User: The target is a histidine kinase-like protein from Actinomycetes, possibly just one domain of it: MPVVRFGFSPAPVHVRTARLVASSVAQQAPLPGELLSEVRQATGEACSRAVVRHRRFGISDLVRMQLTIGAHFVAEVADFAPVTSTQLRDVSPDPADLTTQTADDDTLTEEVALTLLAGLVTDLQVIEAPDGIGSIVRMSWPL

The starting binder is a nanobody: DVQLVESGGGLVQPGGSLRLSCAASESTFSLYSMAWYRQGPGEQRELVAVINPKGETLYADSVKGRFTISRDNAKNMVYLLMSNLRPEDTAVYYCNRIRGEPWGQGTQVTVSS

The two are predicted to dock like this:
């Protein structure tokens, strides 16, 4: 089962490279062309969100990415920012909360990215580390 | 490298209060998010509270409404005000930046009737 793993510094310029790598790997999978476009956009949004989260909390660690070709094409983006149920936005259950006027640009970008991902990817999971540091955005497309 | 000295722990009755202090030696302290963690007997270290460089705070559900994290960037200090303490808050408390190493010695908080 092919697996590609890499990391990148949490800077916006590297999101484009990460997206290109993900797109290149996805082209090796038997994905319909329209799903390939979804993979490209979704991985970009997930990587951008991870970069924003690292910048918000001053985290210099690499954002980590893993791409797997099996029964599904799976893309996982891991960040090391803190996670709690008290984070300013719970992006999973209520898109209306994304309209709050108290969020700054970084917080808003982070929340918009998860809302976009929820609309793009049917099989989307946000897996939070039990110790409260780090999360994985897991995106899956059937092959 | 960064040295972290936690203090202010002790023995307290349920419902009591304590204020923990963390002194950091790093001159770039104000650029980091700082956090308090705790580790109970036989447990993994867990996040309690975070304060980022802008002063935004996040809390674990188990302490929300009872604990307050704050920082004094001029003195390189982080604080944790703990109110309405419960026996399950008994732990060694550590401060650190997110994914920071090394860890300090920690400060023991014991809540018992």
């Amino acid at each position: 089962m092919p697996v590609v793993r890499f990391g990148f510094s949490p800077a916006p310029v590297h999101v484009r490279t990460a997206r290109l790598v993900a797109s290149s790997v996805a082209q090796q999978a038997p994905l319909p062309g329209e799903l390939l476009s979804e993979v490209r956009q979704a991985t970009g949004e997930a990587c951008s969100r991870a970069v924003v989260r690292h910048r918000r909390f001053g985290i210099s660690d690499l954002v980590r990415m893993q791409l797997t070709i099996g029964a599904h094409f799976v893309a996982e983006v891991a960040d090391f920012a803190p996670v709690t149920s008290t984070q300013l936005r719970d992006v999973s259950p209520d898109p209306a909360d994304l309209t709050t006027q108290t969020a700054d640009d970084d917080t808003l970008t982070e929340e918009v990215a998860l809302t976009l991902l929820a609309g793009l990817v049917t099989d989307l999971q946000v897996i939070e580390a039990p110790d409260g540091i780090g999360s994985i955005v897991r995106m899956s497309w059937p092959l | 490298d960064v040295q972290l000295v936690e203090s202010g722990g002790g023995l307290v009755q349920p419902g009591g209060s304590l204020r923990l202090s963390c002194a950091a030696s790093e001159s770039t302290f104000s650029l980091y998010s700082m956090a308090w963690y705790r580790q109970g007997p036989g447990e993994q270290r867990e996040l309690v509270a975070v304060i980022n460089p802008k002063g935004e705070t996040l809390y674990a559900d188990s302490v929300k409404g009872r604990f307050t994290i704050s920082r004094d960037n001029a003195k390189n200090m982080v604080y944790l005000l703990m109110s309405n303490l419960r026996p399950e808050d008994t732990a060694v408390y550590y401060c650190n930046r997110i994914r920071g190493e090394p860890w300090g010695q920690g400060t023991q908080v014991t809540v018992s009737s």

Where do they meet?

Reply: All structures and binding outcomes here are computed predictions, with no assay behind them. Numbering is sequential along each chain, not by an antibody scheme.

The target offers helical Arg56 and Phe57, nearby Ile59 and Asp61, and loops around Pro82 and Ile133. The nanobody meets them with Ser33 in CDR1, several CDR2 residues, Ile98 and Arg99 in CDR3, and framework residues Tyr37 and Leu47.

User: Take each mutant against the parent, the best design so far, with replacements always in the binder. What about P53L with E56W?

Reply: Pro53 has no steady contact, while Glu56 forms a salt bridge with target Arg56 and lies near the like-charged Asp104. The predicted effect is strongly negative, with no reliable binding pose. Tryptophan cannot keep the salt bridge, which may contribute.

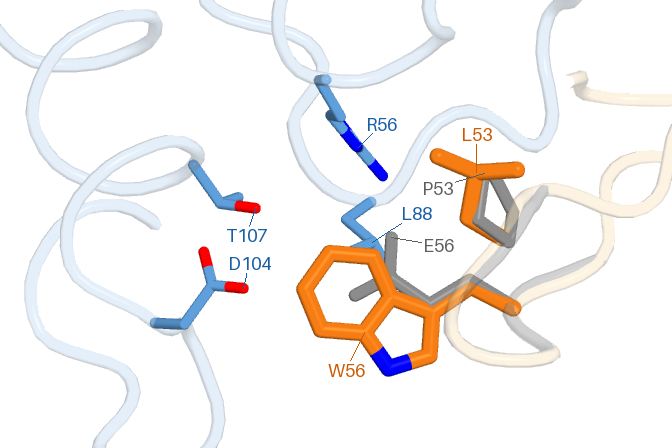
E56W and P53L in the parent's pose near target Arg56 and Asp104, with old side chains gray, new ones orange and target residues blue. These views use one predicted model apiece and draw its polar contacts as dashes; the description keeps to bonds found in a majority of the models.

User: And S33H, V50P and N52R?

Reply: All three original residues touch target Phe57. Ser33 also hydrogen-bonds to its backbone, and Val50 reaches Pro82. This mutant has a large negative predicted effect and no dependable pose. Larger side chains could crowd Phe57, and proline could distort the binder's strand.

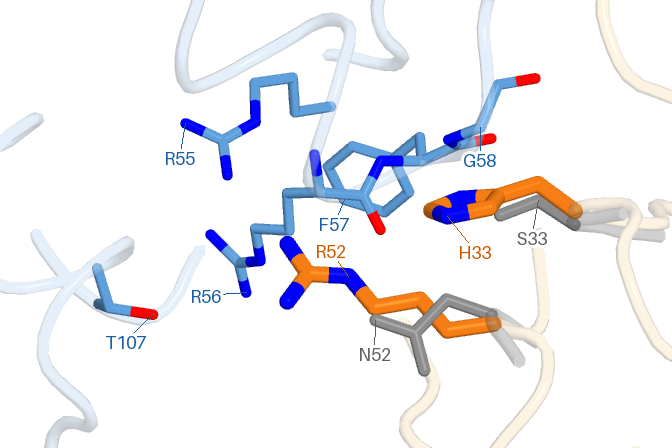
N52R and S33H in the parent's pose, beside target Arg56 and Phe57.

User: What do N52W and R99F do?

Reply: Asn52 rests against target Phe57; Arg99 contacts Phe80 and forms a salt bridge with Asp61. The predicted effect is sharply negative, leaving the binder's placement uncertain. The rings may be too bulky or too nonpolar here.

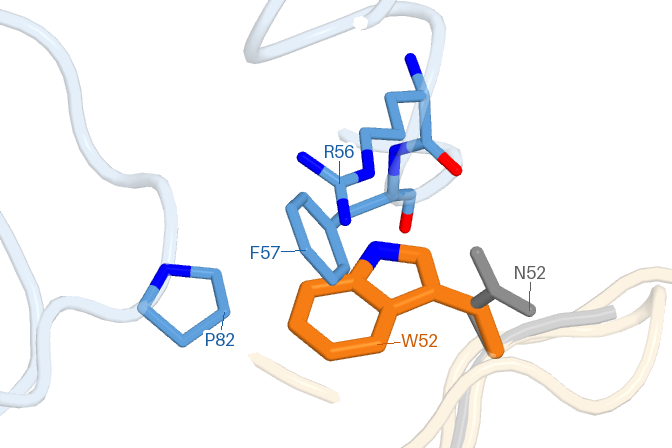
N52W in the parent's pose, near target Arg56 and Phe57.

User: How about I98M with R99Y?

Reply: Ile98 sits against target Ile59 and Ile133, and Arg99 against Phe80 and Asp61. Together the replacements have a strongly negative predicted effect. No trustworthy pose emerges, perhaps because both CDR3 contacts change shape at once.

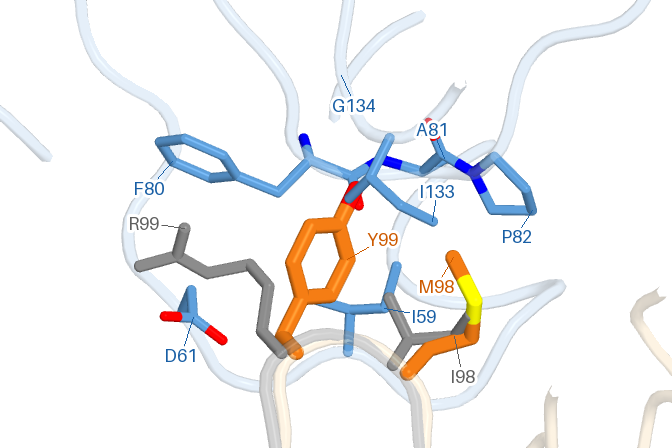
R99Y and I98M in the parent's pose, with target Ile59, Asp61 and Phe80.

User: And N52F with R99Y?

Reply: These replace the residues touching target Phe57, Phe80 and Asp61. The predicted effect is again very negative, without a reliable pose. Aromatics seem to fit poorly at one or both positions.

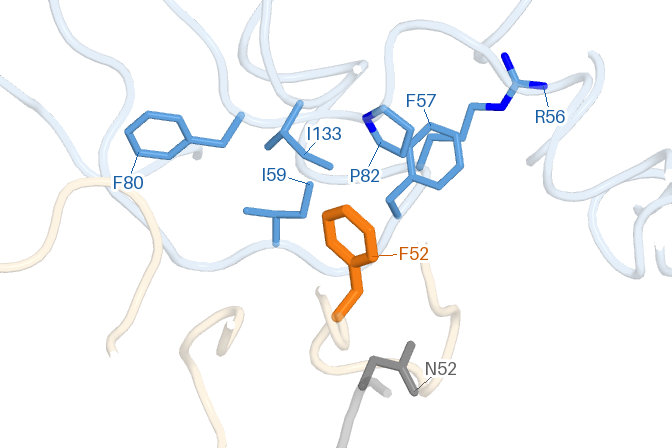
N52F near target Arg56, Phe57 and Pro82.

User: What about S33M and K54N?

Reply: Ser33 touches and hydrogen-bonds to target Phe57, whereas Lys54 makes no lasting contact. A large negative effect is predicted, and the pose becomes uncertain. Methionine is the likelier cause, being longer and lacking serine's hydroxyl.

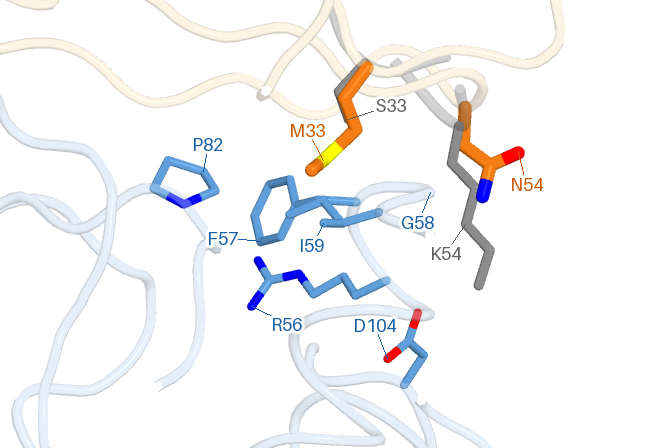
S33M and K54N in the parent's pose, near target Phe57 and Gly58.

User: How do V50I and L58V fare?

Reply: Val50 lies against target Phe57 and Pro82, and Leu58 also meets Pro82. The predicted effect is heavily negative, with no convincing pose. Both replacements stay hydrophobic, so exact shape may matter here.

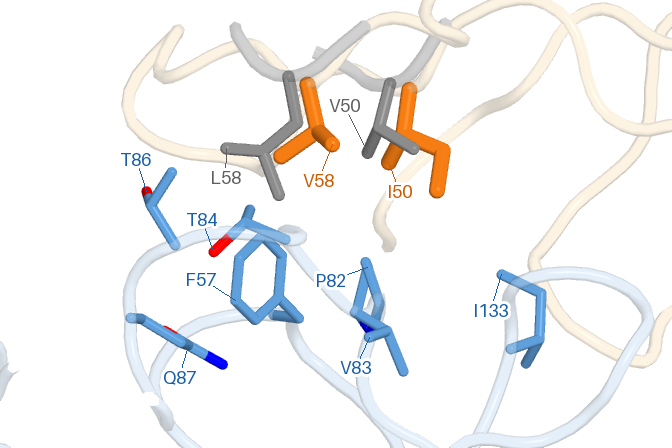
L58V and V50I beside target Phe57 and Pro82.

User: What about L31K, G55D and I98Y?

Reply: Leu31 grazes target Gly58, Gly55 has no steady partner, and Ile98 contacts Ile59 and Ile133. The predicted effect is positive, and this mutant becomes the parent.

Tyr98 keeps both isoleucine contacts, adds target Ala81 and Pro82, and hydrogen-bonds to the Phe80 backbone. Binder Arg99 gains Ile133 and keeps its salt bridge, though it packs less against Asp61, and binder Leu47 loses Ile133. Lys31 and Asp55 make no steady contact, so the likeliest explanation is tyrosine filling a nonpolar hollow while satisfying a backbone group, though it is not tested alone.

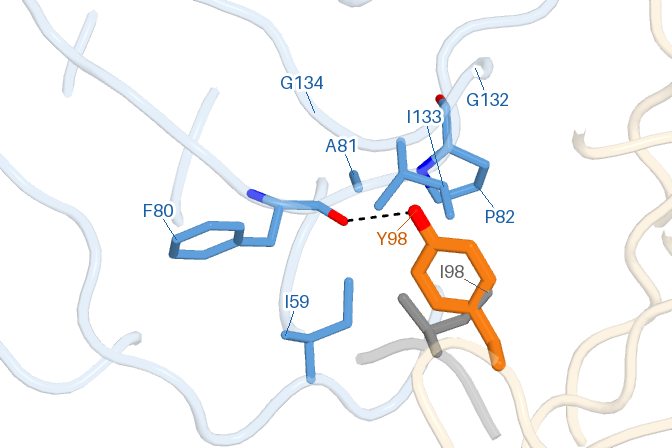
I98Y among target Ile59, Phe80, Ala81, Pro82 and Ile133.

User: And S33G with Y59P?

Reply: Ser33 packs and hydrogen-bonds against target Phe57, while Tyr59 only brushes Thr84. Here the predicted effect is negative. Gly33 has a backbone hydrogen bond to Phe57 but no packing, and Pro59 has no steady contact. Binder Leu47 regains Ile133 but loses Pro82, Gly132 and its backbone bond to Asp131, so proline may be disturbing the neighbouring framework.

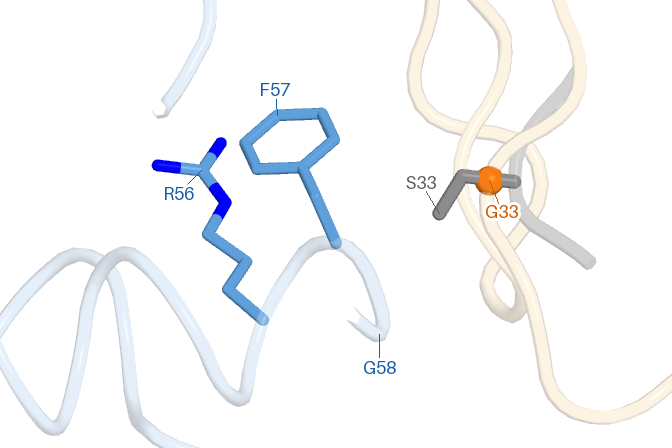
S33G beside target Arg56, Phe57 and Gly58.

User: What do Y32N and P53V do?

Reply: Tyr32 has no steady contact, and Pro53 just grazes target Arg56. The pair has a positive predicted effect and is carried forward. Neither new residue holds onto the target, so contacts don't explain the gain.

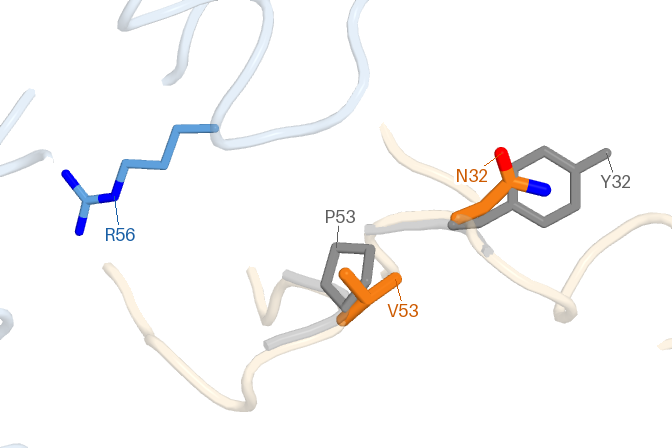
P53V and Y32N near target Arg56.

User: How about S33A, T57Q and Y98T?

Reply: Ser33 bonds to target Phe57, Thr57 has no steady partner, and Tyr98 spans the hollow between Ile59, Pro82 and Ile133. The predicted effect is strongly negative, with no reliable pose. Losing both serine's hydroxyl and tyrosine's ring plausibly weakens two anchors.

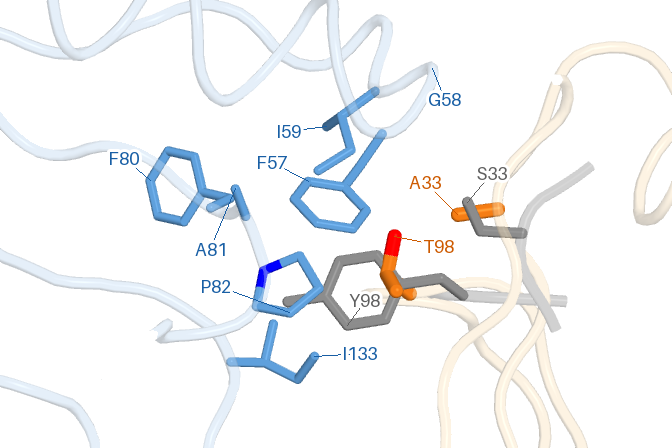
Y98T and S33A with target Phe57, Ile59, Phe80 and Ile133.

User: And N52D with L58D?

Reply: In this parent, Asn52 touches target Phe57 and hydrogen-bonds to the Arg56 backbone; Leu58 covers Phe57, Pro82 and Thr84. The predicted effect comes out negative. Both aspartates form salt bridges with Arg56, but Asp52 lacks the backbone bond, and Asp58 trades Phe57 and Pro82 for Ser85. The added charge pairs apparently don't repay those losses.

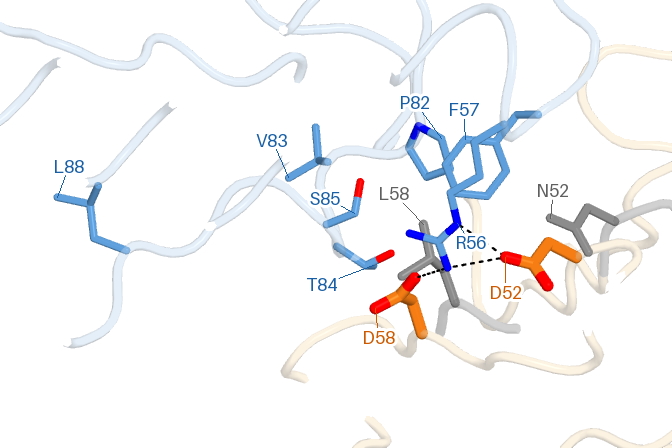
L58D and N52D around target Arg56, Phe57 and Thr84.

User: What about L58V with R99M?

Reply: Leu58 contacts target Phe57, Pro82 and Thr84; Arg99 pairs with Asp61 and leans on Phe80 and Ile133. The predicted effect is neutral, and the parent stays. Val58 keeps Phe57 and Pro82, Met99 keeps Phe80 and Ile133, and binder Tyr98 loses Ala81.

The salt bridge thus seems dispensable here if a long, flexible chain preserves the packing. Tolerance of Val58 also casts suspicion on V50I in the earlier pair, although that parent differs.

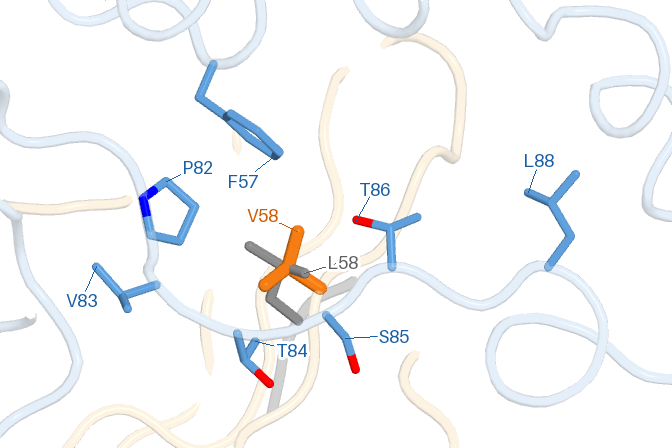
L58V beside target Phe57, Pro82 and Thr84.

User: And E56W, Y98I and R99Y?

Reply: Glu56 and Arg99 form salt bridges with target Arg56 and Asp61, and Tyr98 fills the hollow and bonds to Phe80. The predicted effect is large and negative, with the pose unresolved. Three contact residues change, so none can be singled out.

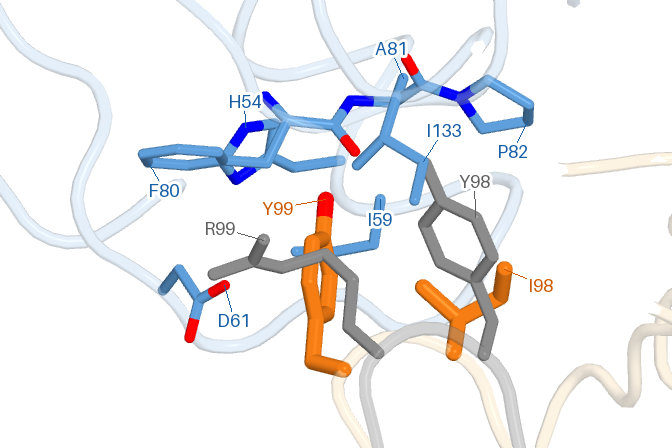
Y98I and R99Y in the parent's pose, near target Ile59, Asp61 and Phe80.

User: How do V50T and Y59Q compare?

Reply: Val50 touches target Phe57 and Pro82; Tyr59 now has no steady contact. A negative effect is predicted. Gln59 makes no lasting contact either, and Thr50 keeps only Pro82. Threonine is about valine's size, so its polarity may suit the Phe57 ring poorly.

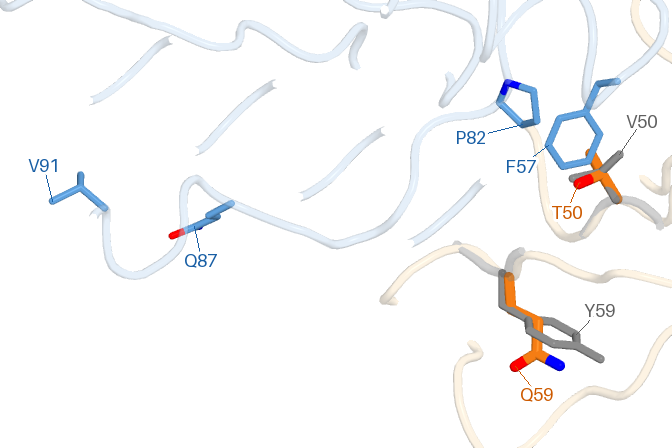
V50T and Y59Q with target Phe57 and Pro82.

User: What about N32Y, V53P and Y98V?

Reply: Asn32 and Val53 have no steady contacts, while Tyr98 has its hollow and backbone bond. The predicted effect is strongly negative. Val98 retains only target Ile59 and Pro82, probably being too short. Elsewhere, binder Glu46 loses Asp131, while Leu47 gains Ile133 and Glu56 gains Asp104. The other two replacements add almost no contact and undo an earlier gain, so they may share the cost.

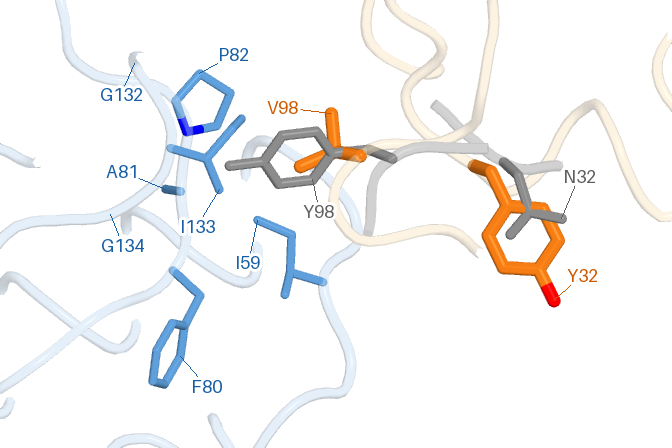
Y98V and N32Y with target Ile59, Pro82 and Ile133.

User: And F29V with T57I?

Reply: Neither Phe29 nor Thr57 steadily touches the target. The predicted effect is positive, making this the new parent. Val29 and Ile57 make no steady contact either, so any benefit is presumably indirect.

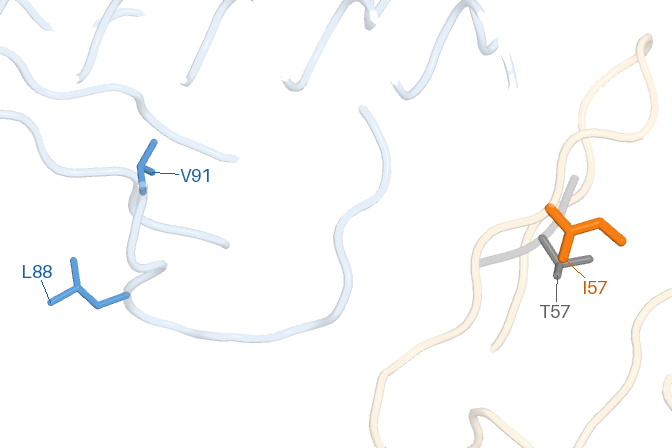
T57I near target Leu88 and Val91.

User: What do Y98V and R99K do?

Reply: Tyr98 fills its hollow and bonds to target Phe80, while Arg99 touches Phe80 and pairs with Asp61. The predicted effect is sharply negative. Lys99 keeps both partners and adds Ile133, but Val98 loses Ala81, Ile133 and the hydrogen bond. Binder Leu58 and Glu46 lose Pro82 and Asp131 respectively, though Leu47 gains Thr84. The missing tyrosine is the likelier cause.

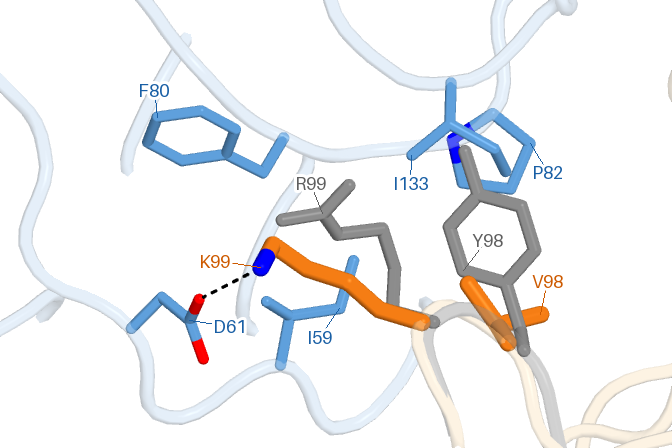
Y98V and R99K among target Ile59, Asp61, Phe80 and Ile133.

User: Which design is best overall?

Reply: The one carrying F29V, L31K, Y32N, P53V, G55D, T57I and I98Y: DVQLVESGGGLVQPGGSLRLSCAASESTVSKNSMAWYRQGPGEQRELVAVINVKDEILYADSVKGRFTISRDNAKNMVYLLMSNLRPEDTAVYYCNRYRGEPWGQGTQVTVSS

It is predicted to do far better than the start, with a confidently modelled interface.

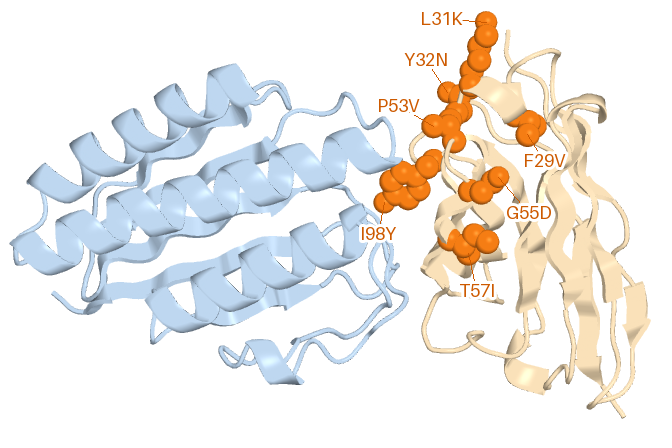
The whole final complex, with the target pale blue, the binder pale orange and side chains that differ from the start as orange spheres.

User: What does this target want from a binder?

Reply: The predictions favor tyrosine at binder position 98, with its ring against target Ile59, Ala81, Pro82 and Ile133 and a hydrogen bond to the Phe80 backbone. Around target Phe57 they favor compact binder residues: hydrogen-bonding Ser33 and Asn52, and nonpolar Val50. Binder position 58 suits leucine or valine against target Pro82, and position 99 a long, flexible chain such as arginine or methionine against target Phe80.

The favored design also pairs binder Glu56 with target Arg56. Its framework contributes too: Tyr37 meets target Ile133, Leu47 bonds to the Asp131 backbone, and the binder's own Asp61 bonds to target Thr84 and Thr86.

Since every mutant combines replacements, the cautions are inferences. The predictions disfavor bulk at binder positions 33 and 52, aromatics at 56 and 99, smaller residues at 98, and trading nonpolar packing at 50 or 58 for polarity or charge.